Reading an antibody interface on a Fis family regulator

The surface covered by this antibody Fv was a mostly helical patch on a Fis family transcriptional regulator from Actinomycetes. It combined a tyrosine and several leucines with polar side chains, arginines and glutamates. Every structure and outcome here came from a computer model, and none from a laboratory measurement.

Target sequence: MPSTLSDSDRTLLDFEARAPRSLGAKEESIRQELGLTPTRYYQRLNLLLESPDALAYAPQLVRRLRALRERG

Starting binder: VH: EVQLVQSGAEVKKPGASVKVSCKASGYTFTRYFDHWVRQAPGQGLEWIGGILALFDVAFYRRKFQGRVTMTADTSTSTVYMELSSLRSEDTAVYYCARTGDGEHLPIEYWGQGTLVTVSS VL: DVQVTQSPSSLSASVGDRVTITCRSSQSLEDSDGNNYLSWYLHKPGKAPQLLIYEASTRASGVPDRFSGSGSGTDFTLTISSLQPEDFATYYCQQDADDPWTFGQGTKVEIK

Predicted complex (target, then binder):
């Protein structure tokens, strides 16, 4: 199956999987490592949760984050 | 159809707090960043901050840090903004707003606004 | 913080006039992919703001084609090709390239 995830999409998912849980440390790493504002990062990550390709790429991460949405 | 319905107008004394609610109608409440923007009389629009319910993260403009708290109740699809230690210059119409679809999401959907009046 | 400054602060015009409003940013709003994070809003007293243009030049759904946006980097323009009675309002540019998000001071378009 051809992938439609961009390199930046994969980088974002890989970052979320390993990100520090400290809010301040995570936000600083987002800026330094990804070159994104925290607002842009979270917006893009949230949209990726709808992607079947993101689920295929990082199934445990995506399922966990989707489960948080469902508990709502 | 996307709708944002805000709580009614409030009159407060200086030093009090106000909590404005914003109920979203739509499919996936947690999918979008929710923002708060205000307009004081005779002034322009001012971004206060935003919240993304899924990650329980909120970002505030520095001038409001320490006085503003944004929360979300996903079971009722409702976002709240609480502003404490009110001053007369906090008198304004407060709007909740949501981004549209896609990666380059502008603020697109706006609530009707809530007038908060701070007077002695 | 990124500052956006509009010009003029107000103008008087007649129905049918071509109106041009400029927005200048203190830093580039363009990302490495060429996207420009600048939006334009229309705001009338007692009403919620209305999105007109996003990404500098993309018209929002339902917005008449007399509204157009142009520019990139630090200099942006909103043009109304033929002003209509419902267009008398205050117009704001807004950047979301960096946190915090900021609005211009507004441009009030008044009937002559």
């Amino acid at each position: 199956m051809p992938s439609t995830l961009s390199d930046s999409d994969r980088t974002l998912l890989d970052f979320e999987a390993r990100a520090p849980r400290s809010l301040g440390a995570k936000e600083e790493s987002i800026r330094q490592e990804l070159g994104l504002t925290p607002t842009r990062y979270y917006q893009r990550l949230n949209l990726l949760l709808e992607s079947p390709d993101a689920l295929a790429y990082a199934p445990q991460l995506v399922r966990r984050l989707r489960a948080l949405r469902e508990r709502g | 159809e996307v709708q944002l319905v805000q709580s009614g107008a409030e009159v407060k004394k200086p030093g009090a707090s106000v909590k404005v609610s914003c109920k979203a109608s739509g499919y996936t409440f947690t999918r979008y960043f929710d923002h708060w923007v205000r307009q004081a009389p005779g002034q322009g629009l001012e971004w206060i901050g935003g919240i993304l319910a899924l990650f329980d993260v909120a970002f505030y403009r520095r001038k409001f840090q320490g006085r503003v708290t944004m929360t979300a109740d996903t079971s009722t699809s409702t976002v709240y903004m609480e502003l404490s230690s009110l001053r007369s210059e906090d008198t304004a119409v407060y709007y909740c707003a949501r981004t549209g679809d896609g990666e380059h999401l502008p603020i697109e959907y706006w609530g009707q606004g809530t007038l908060v009046t701070v007077s002695s | 913080d990124v500052q956006v400054t509009q010009s003029p602060s107000s103008l008087s015009a007649s129905v049918g006039d071509r109106v041009t409003i400029t927005c200048r940013s203190s830093q580039s709003l363009e990302d490495s992919d060429g996207n420009n994070y600048l939006s334009w809003y229309l705001h009338k007293p007692g009403k919620a703001p209305q999105l007109l243009i996003y990404e500098a030049s993309t018209r929002a759904s339902g917005v008449p084609d007399r509204f157009s946006g142009s520019g990139s980097g630090t200099d942006f323009t909103l043009t109304i090709s033929s002003l209509q009675p419902e267009d008398f309002a205050t117009y704001y540019c807004q950047q979301d390239a960096d946190d915090p998000w900021t609005f211009g001071q507004g441009t009030k378009v008044e009937i002559k």

Binder residues are marked HC (heavy chain) or LC (light chain), and unmarked residues belong to the target. Numbering is sequential along each chain. Each design was compared with the parent sequence, meaning the best one up to that point.

1. The mutation HC F33W replaced a CDR-H1 phenylalanine that lay against Thr39 and Gln43. The predicted hold on the target became tighter. The tryptophan kept the Thr39 contact, and the HC Gly102 backbone gained a hydrogen bond to Gln43, although LC Tyr37 lost one to Arg44. The larger ring may have settled the neighbouring loops. This design became the parent sequence.

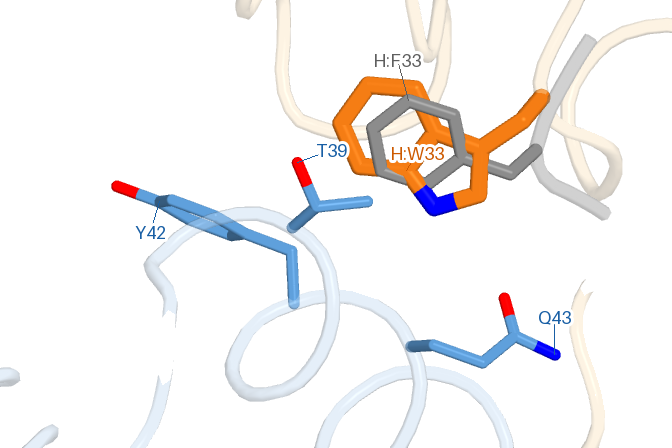
HC F33W beside Thr39, Tyr42 and Gln43, with the old side chain gray, the new one orange and target residues blue. Throughout, dashed lines are the polar contacts of just the one model drawn; the text follows the consensus of the predictions, so the two can differ.

2. HC R31W + LC D98H changed two salt-bridging residues: HC Arg31 paired with Glu50, and LC Asp98, in CDR-L3, with the target's own Arg31. Afterwards, the predicted affinity was lower. The tryptophan rested on Asn46 and Arg69, while the histidine only grazed Thr37. The added packing apparently did not repay the lost charge pairs.

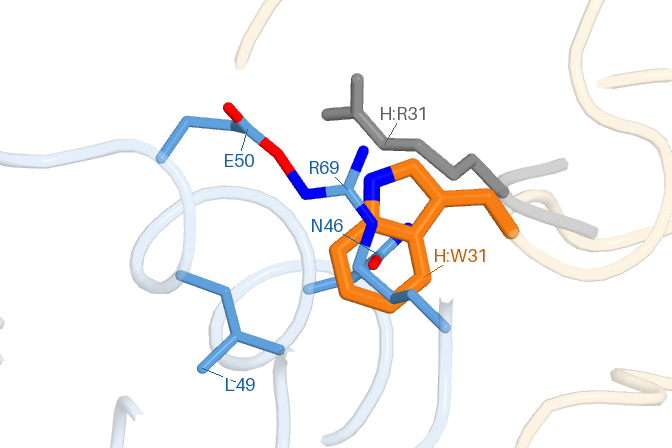
HC R31W with Asn46, Glu50 and Arg69.

3. HC F55V + LC D99N altered a CDR-H2 ring nestled among Tyr42, Leu45, Asn46 and Leu65, and a CDR-L3 aspartate that touched Thr37 and hydrogen-bonded to Thr39. The binding prediction was a large loss. No reliable pose emerged, so reduced hydrophobic bulk and the missing charge both remained possible causes.

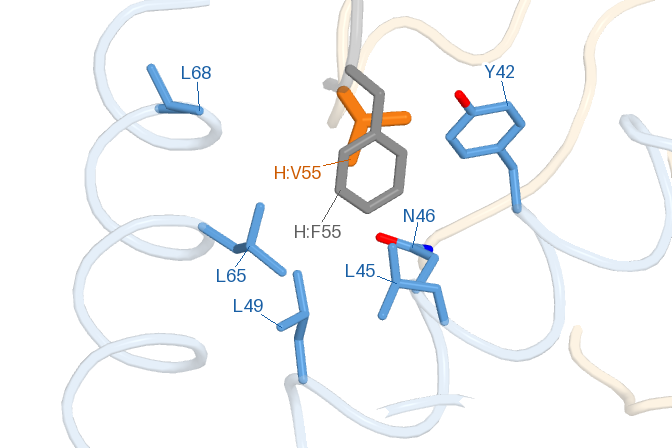
HC F55V with Tyr42, Leu45, Asn46 and Leu65.

4. HC V57W + LC D99Q enlarged a CDR-H2 valine lying on Tyr42 and replaced the aspartate bonded to Thr39. The modelled hold was far looser. The binder could not be placed with confidence. Crowding near Tyr42 or a disturbed bond to Thr39 might have been responsible.

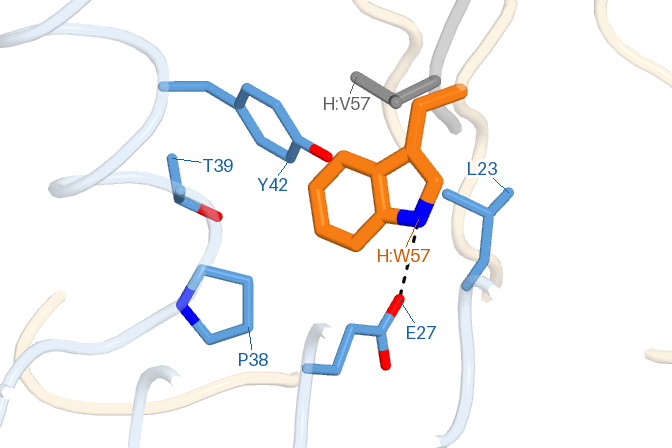
HC V57W with Leu23, Glu27 and Tyr42.

5. HC R31G + HC G102N removed the arginine paired with Glu50 and added a side chain to the CDR-H3 glycine bonded to Gln43. The computed affinity fell. Both positions kept their backbone hydrogen bonds, and the asparagine reached Leu47. The Glu50 salt bridge and the arginine's packing against Arg69 were gone, plausibly accounting for the drop.

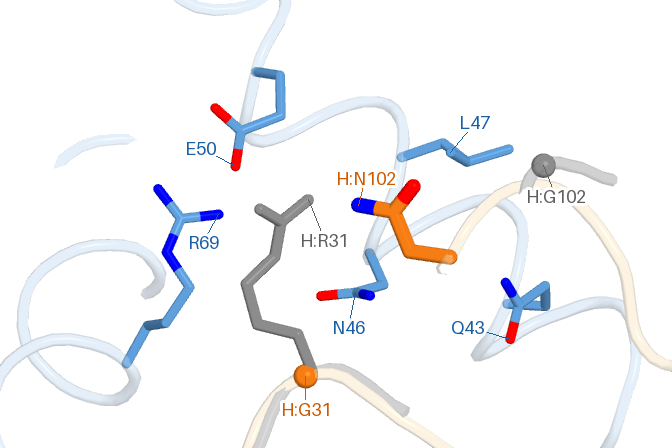
HC R31G + HC G102N with Gln43, Asn46, Leu47, Glu50 and Arg69.

6. HC V57M + HC G102E changed the valine on Tyr42 and the glycine bonded to Gln43. The predicted result was a loss of binding. Methionine reached Leu23 as well as Tyr42, but the glutamate lost the backbone bond and scarcely met Gln43 or Leu47. HC Leu54 and HC Phe55 also left Asn46, so the losses seemingly outweighed the longer reach.

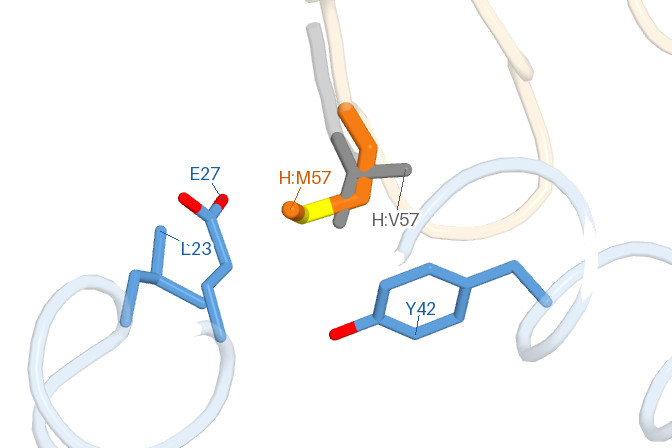
HC V57M with Leu23, Glu27 and Tyr42.

7. HC L54D + LC D96Y replaced a CDR-H2 leucine touching Asn46, Leu68 and Arg69, and a CDR-L3 aspartate salt-bridged to Arg40. The predicted hold loosened. HC Asp54 hydrogen-bonded to Asn46 and paired with Arg69, but the Leu68 contact, the Arg40 salt bridge and the HC Gly102 bond to Gln43 disappeared. Charged groups are costly to strip of water, which may have offset the new pairing.

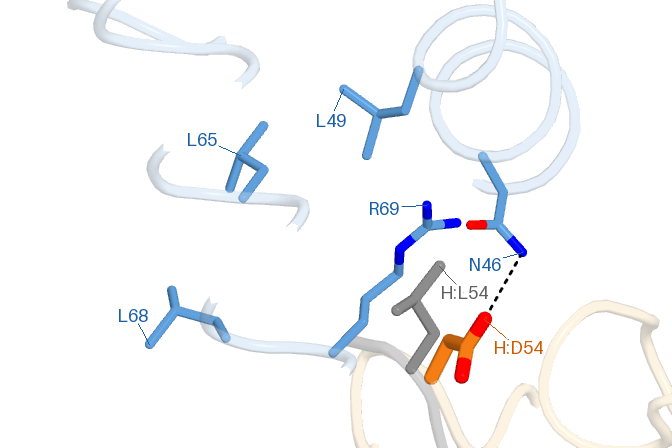
HC L54D with Asn46, Leu68 and Arg69.

8. HC L105I + LC D96N reshaped a CDR-H3 leucine resting on Gln43 and neutralized the aspartate paired with Arg40. The expected affinity rose. Isoleucine stayed on Gln43 and the asparagine only brushed Arg40, while HC Trp33 gained packing against Tyr42 and a hydrogen bond to Gln43. Better seating of that ring may have outweighed the lost salt bridge. Both mutations entered the parent sequence.

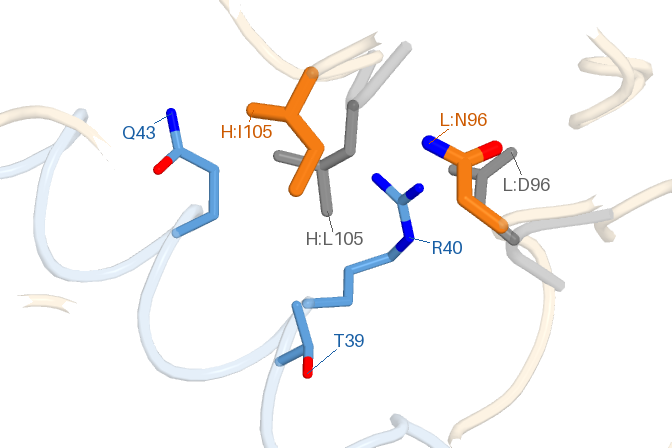
HC L105I + LC D96N with Thr39, Arg40 and Gln43.

9. HC I107L + LC N96D changed a CDR-H3 residue without lasting target contact and restored the aspartate where asparagine had brushed Arg40. The computed call was a large loss of binding. The salt bridge returned, but HC Trp33 lost its bond to Gln43 and HC Ile105 its packing there. Engaging Gln43 perhaps mattered more than pairing with Arg40, though either mutation could have caused the shift.

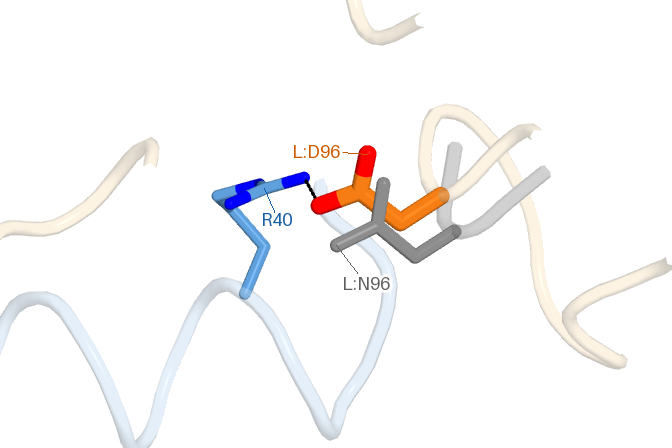
LC N96D with Arg40.

10. HC D34I + HC I105L replaced a CDR-H1 aspartate lacking steady target contact and returned the isoleucine on Gln43 to leucine. The modelled hold tightened. Leucine kept that contact, while some others with Thr39 and Tyr42 lapsed, so the contacts did not explain the gain. HC Ile34 may have helped packing within the antibody. This design became the parent sequence.

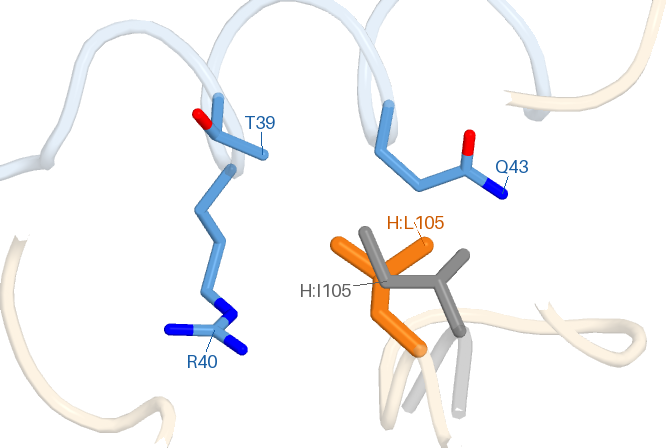
HC I105L with Thr39, Arg40 and Gln43.

11. HC F55I + HC L105H exchanged the ring among Tyr42, Leu45, Asn46 and Leu65, along with the leucine on Gln43. The predicted affinity was far lower. Isoleucine reached only Tyr42, histidine made no lasting contact, and HC Trp33 and HC Gly102 lost their bonds to Gln43. Poorer packing at both sites probably contributed.

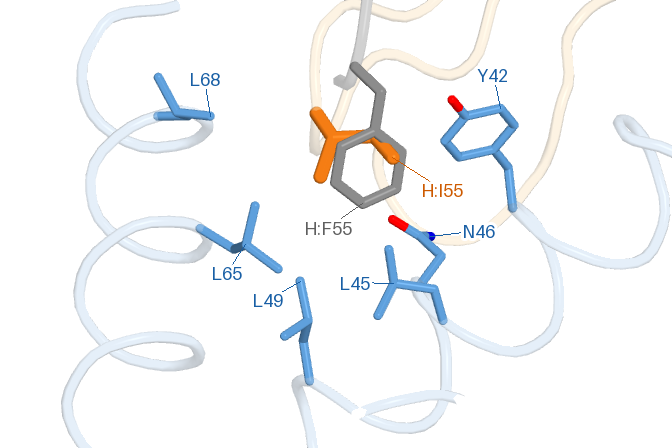
HC F55I with Tyr42, Leu45, Asn46 and Leu65.

12. HC L105G, on its own, removed the side chain resting on Gln43. The binding prediction was a large loss. Glycine had no steady contact, and HC Trp33 came off Tyr42, though contacts formed elsewhere. This isolated the value of the leucine, which likely both covered Gln43 and supported the tryptophan.

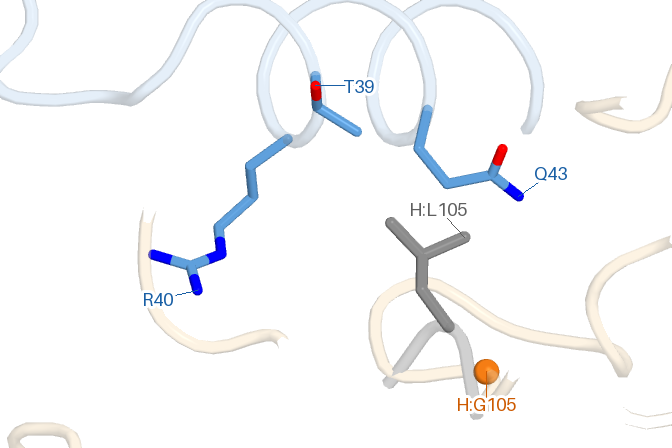
HC L105G with Thr39, Arg40 and Gln43.

13. HC R31S + HC L105E replaced the arginine engaging Asn46, Glu50 and Arg69, and the leucine on Gln43. The computed hold was much looser. Serine kept only the backbone bond to Asn46, glutamate found no stable partner, and HC Trp33 lost its bond to Gln43. Serine was presumably too short, and glutamate too polar, to do the same work.

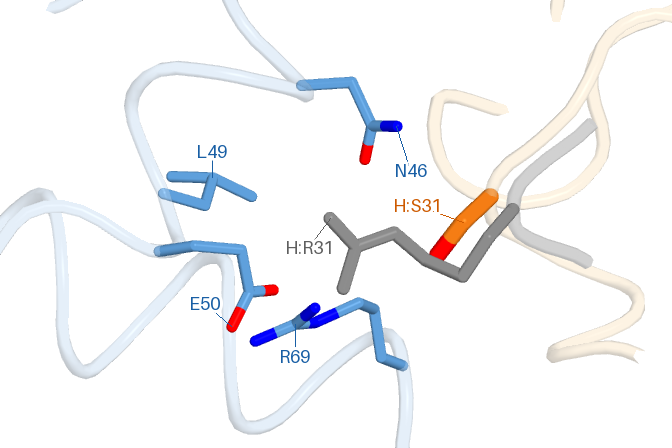
HC R31S with Asn46, Glu50 and Arg69.

14. HC L105R put a positive charge in place of the leucine on Gln43. The expected affinity dropped sharply. Arginine only skimmed Gln43, and the HC Trp33 hydrogen bond was again lost. Together with the glycine result, this suggested that the site needed compact, nonpolar bulk.

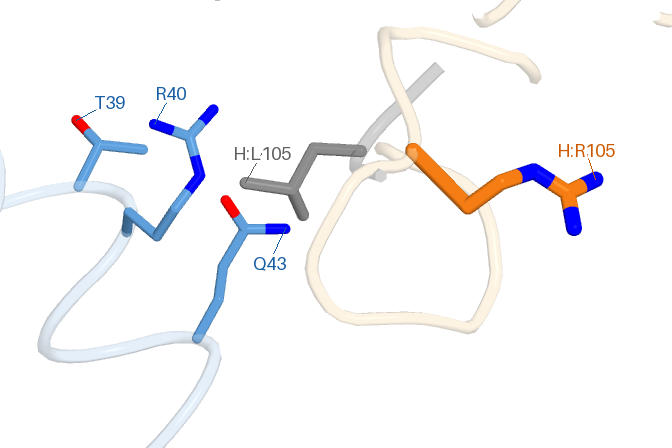
HC L105R with Thr39, Arg40 and Gln43.

15. HC L105E + LC D99L changed the leucine on Gln43 and the aspartate at Thr37 and Thr39. The modelled outcome was a large loss of binding. There was no trustworthy pose to inspect, but a charge at a packing site and a hydrocarbon at a hydrogen-bonding site were both plausible mismatches.

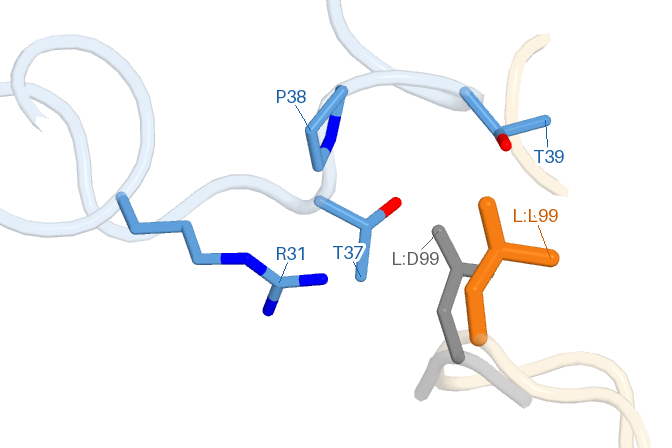
LC D99L, laid onto the parent's pose, with the target's Arg31, Thr37, Pro38 and Thr39.

16. HC R31H + HC W33S altered the arginine paired with Glu50 and the tryptophan spanning Thr39, Tyr42 and Gln43. The predicted hold was far looser. Histidine hydrogen-bonded to Arg69 but made no salt bridge, serine hardly reached Gln43, and HC Gly102 lost its bond there. Losing both the ring and the charge pair probably outweighed the contacts gained nearby.

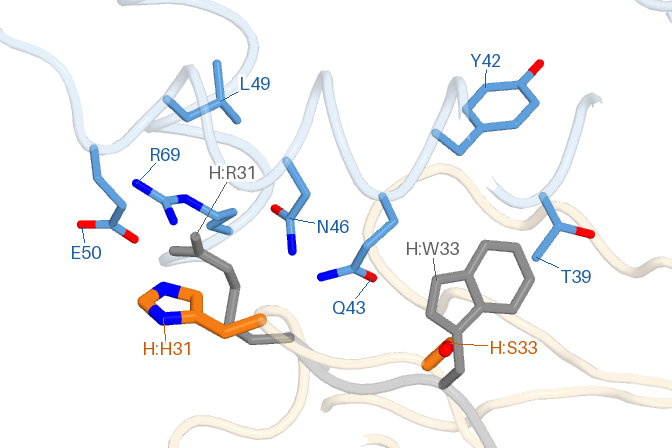
HC R31H + HC W33S with Thr39, Tyr42, Gln43, Glu50 and Arg69.

17. HC T30S trimmed a methyl group from a CDR-H1 threonine touching Gly72. The computed affinity stayed about the same. Serine made only glancing contact with Arg69 and Gly72, suggesting that packing at the target's chain end contributed little. The parent sequence was retained.

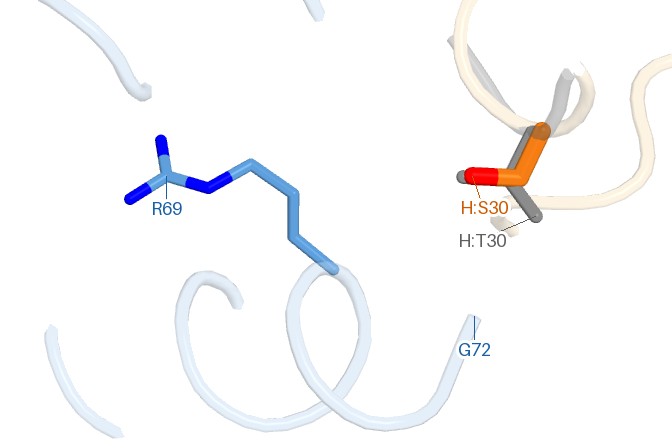
HC T30S with Arg69 and Gly72.

18. HC F55W + LC D98S enlarged the ring among Tyr42, Leu45, Asn46 and Leu65 and removed the aspartate paired with the target's Arg31. The binding prediction was a large loss. The new ring reached Leu49 and hydrogen-bonded to Asn46, but HC Trp33 lost its Tyr42 packing and Gln43 bond, and serine merely grazed Thr37. Either the extra bulk or the missing salt bridge could have been responsible.

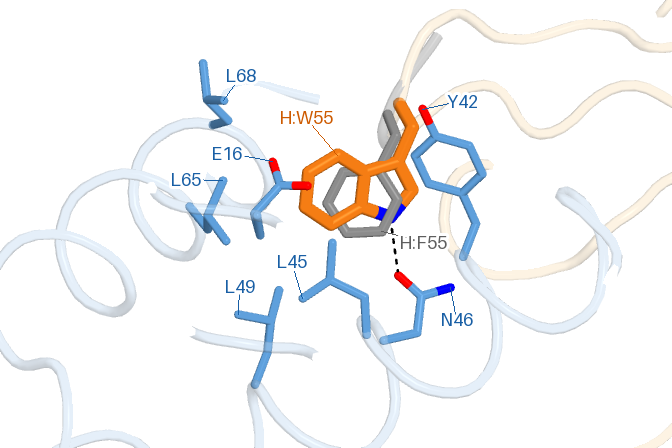
HC F55W with Tyr42, Leu45, Asn46, Leu49 and Leu65.

The best overall was design 10, which differed from the start by HC F33W + HC D34I + LC D96N. It was predicted to bind far better than the start, with a confidently modelled interface.

Final binder: VH: EVQLVQSGAEVKKPGASVKVSCKASGYTFTRYWIHWVRQAPGQGLEWIGGILALFDVAFYRRKFQGRVTMTADTSTSTVYMELSSLRSEDTAVYYCARTGDGEHLPIEYWGQGTLVTVSS VL: DVQVTQSPSSLSASVGDRVTITCRSSQSLEDSDGNNYLSWYLHKPGKAPQLLIYEASTRASGVPDRFSGSGSGTDFTLTISSLQPEDFATYYCQQNADDPWTFGQGTKVEIK

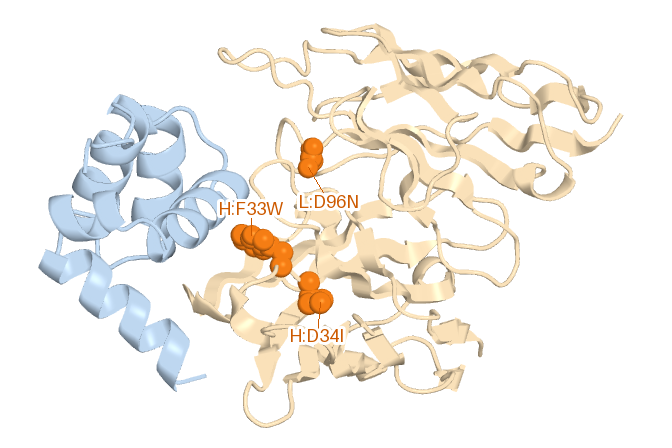
The final complex, with the target pale blue, the binder pale orange and side chains that differ from the start as orange spheres.

The predictions favored an interface built around Thr39, Tyr42 and Gln43, with tryptophan at HC 33 and leucine or isoleucine at HC 105. Beside these, they favored leucine at HC 54 and phenylalanine at HC 55 against the target's leucines, valine at HC 57 on Tyr42, and glycine at HC 102. The preferred polar partners were HC Arg31 for Asn46 and Glu50, LC Asp98 for the target's Arg31, and LC Asp99 for Thr39, while uncharged residues at HC 34 and LC 96 accompanied gains. Of these preferences, only those at HC 33 and HC 105 were supported by single mutations.

The choices to avoid, according to the predictions, were glycine or a charge at HC 105 and, less certainly, shrinking HC Trp33, resizing HC Phe55, or replacing HC Arg31, LC Asp98 or LC Asp99. An added salt bridge or a longer reach did not pay when contacts around Gln43 were lost with it.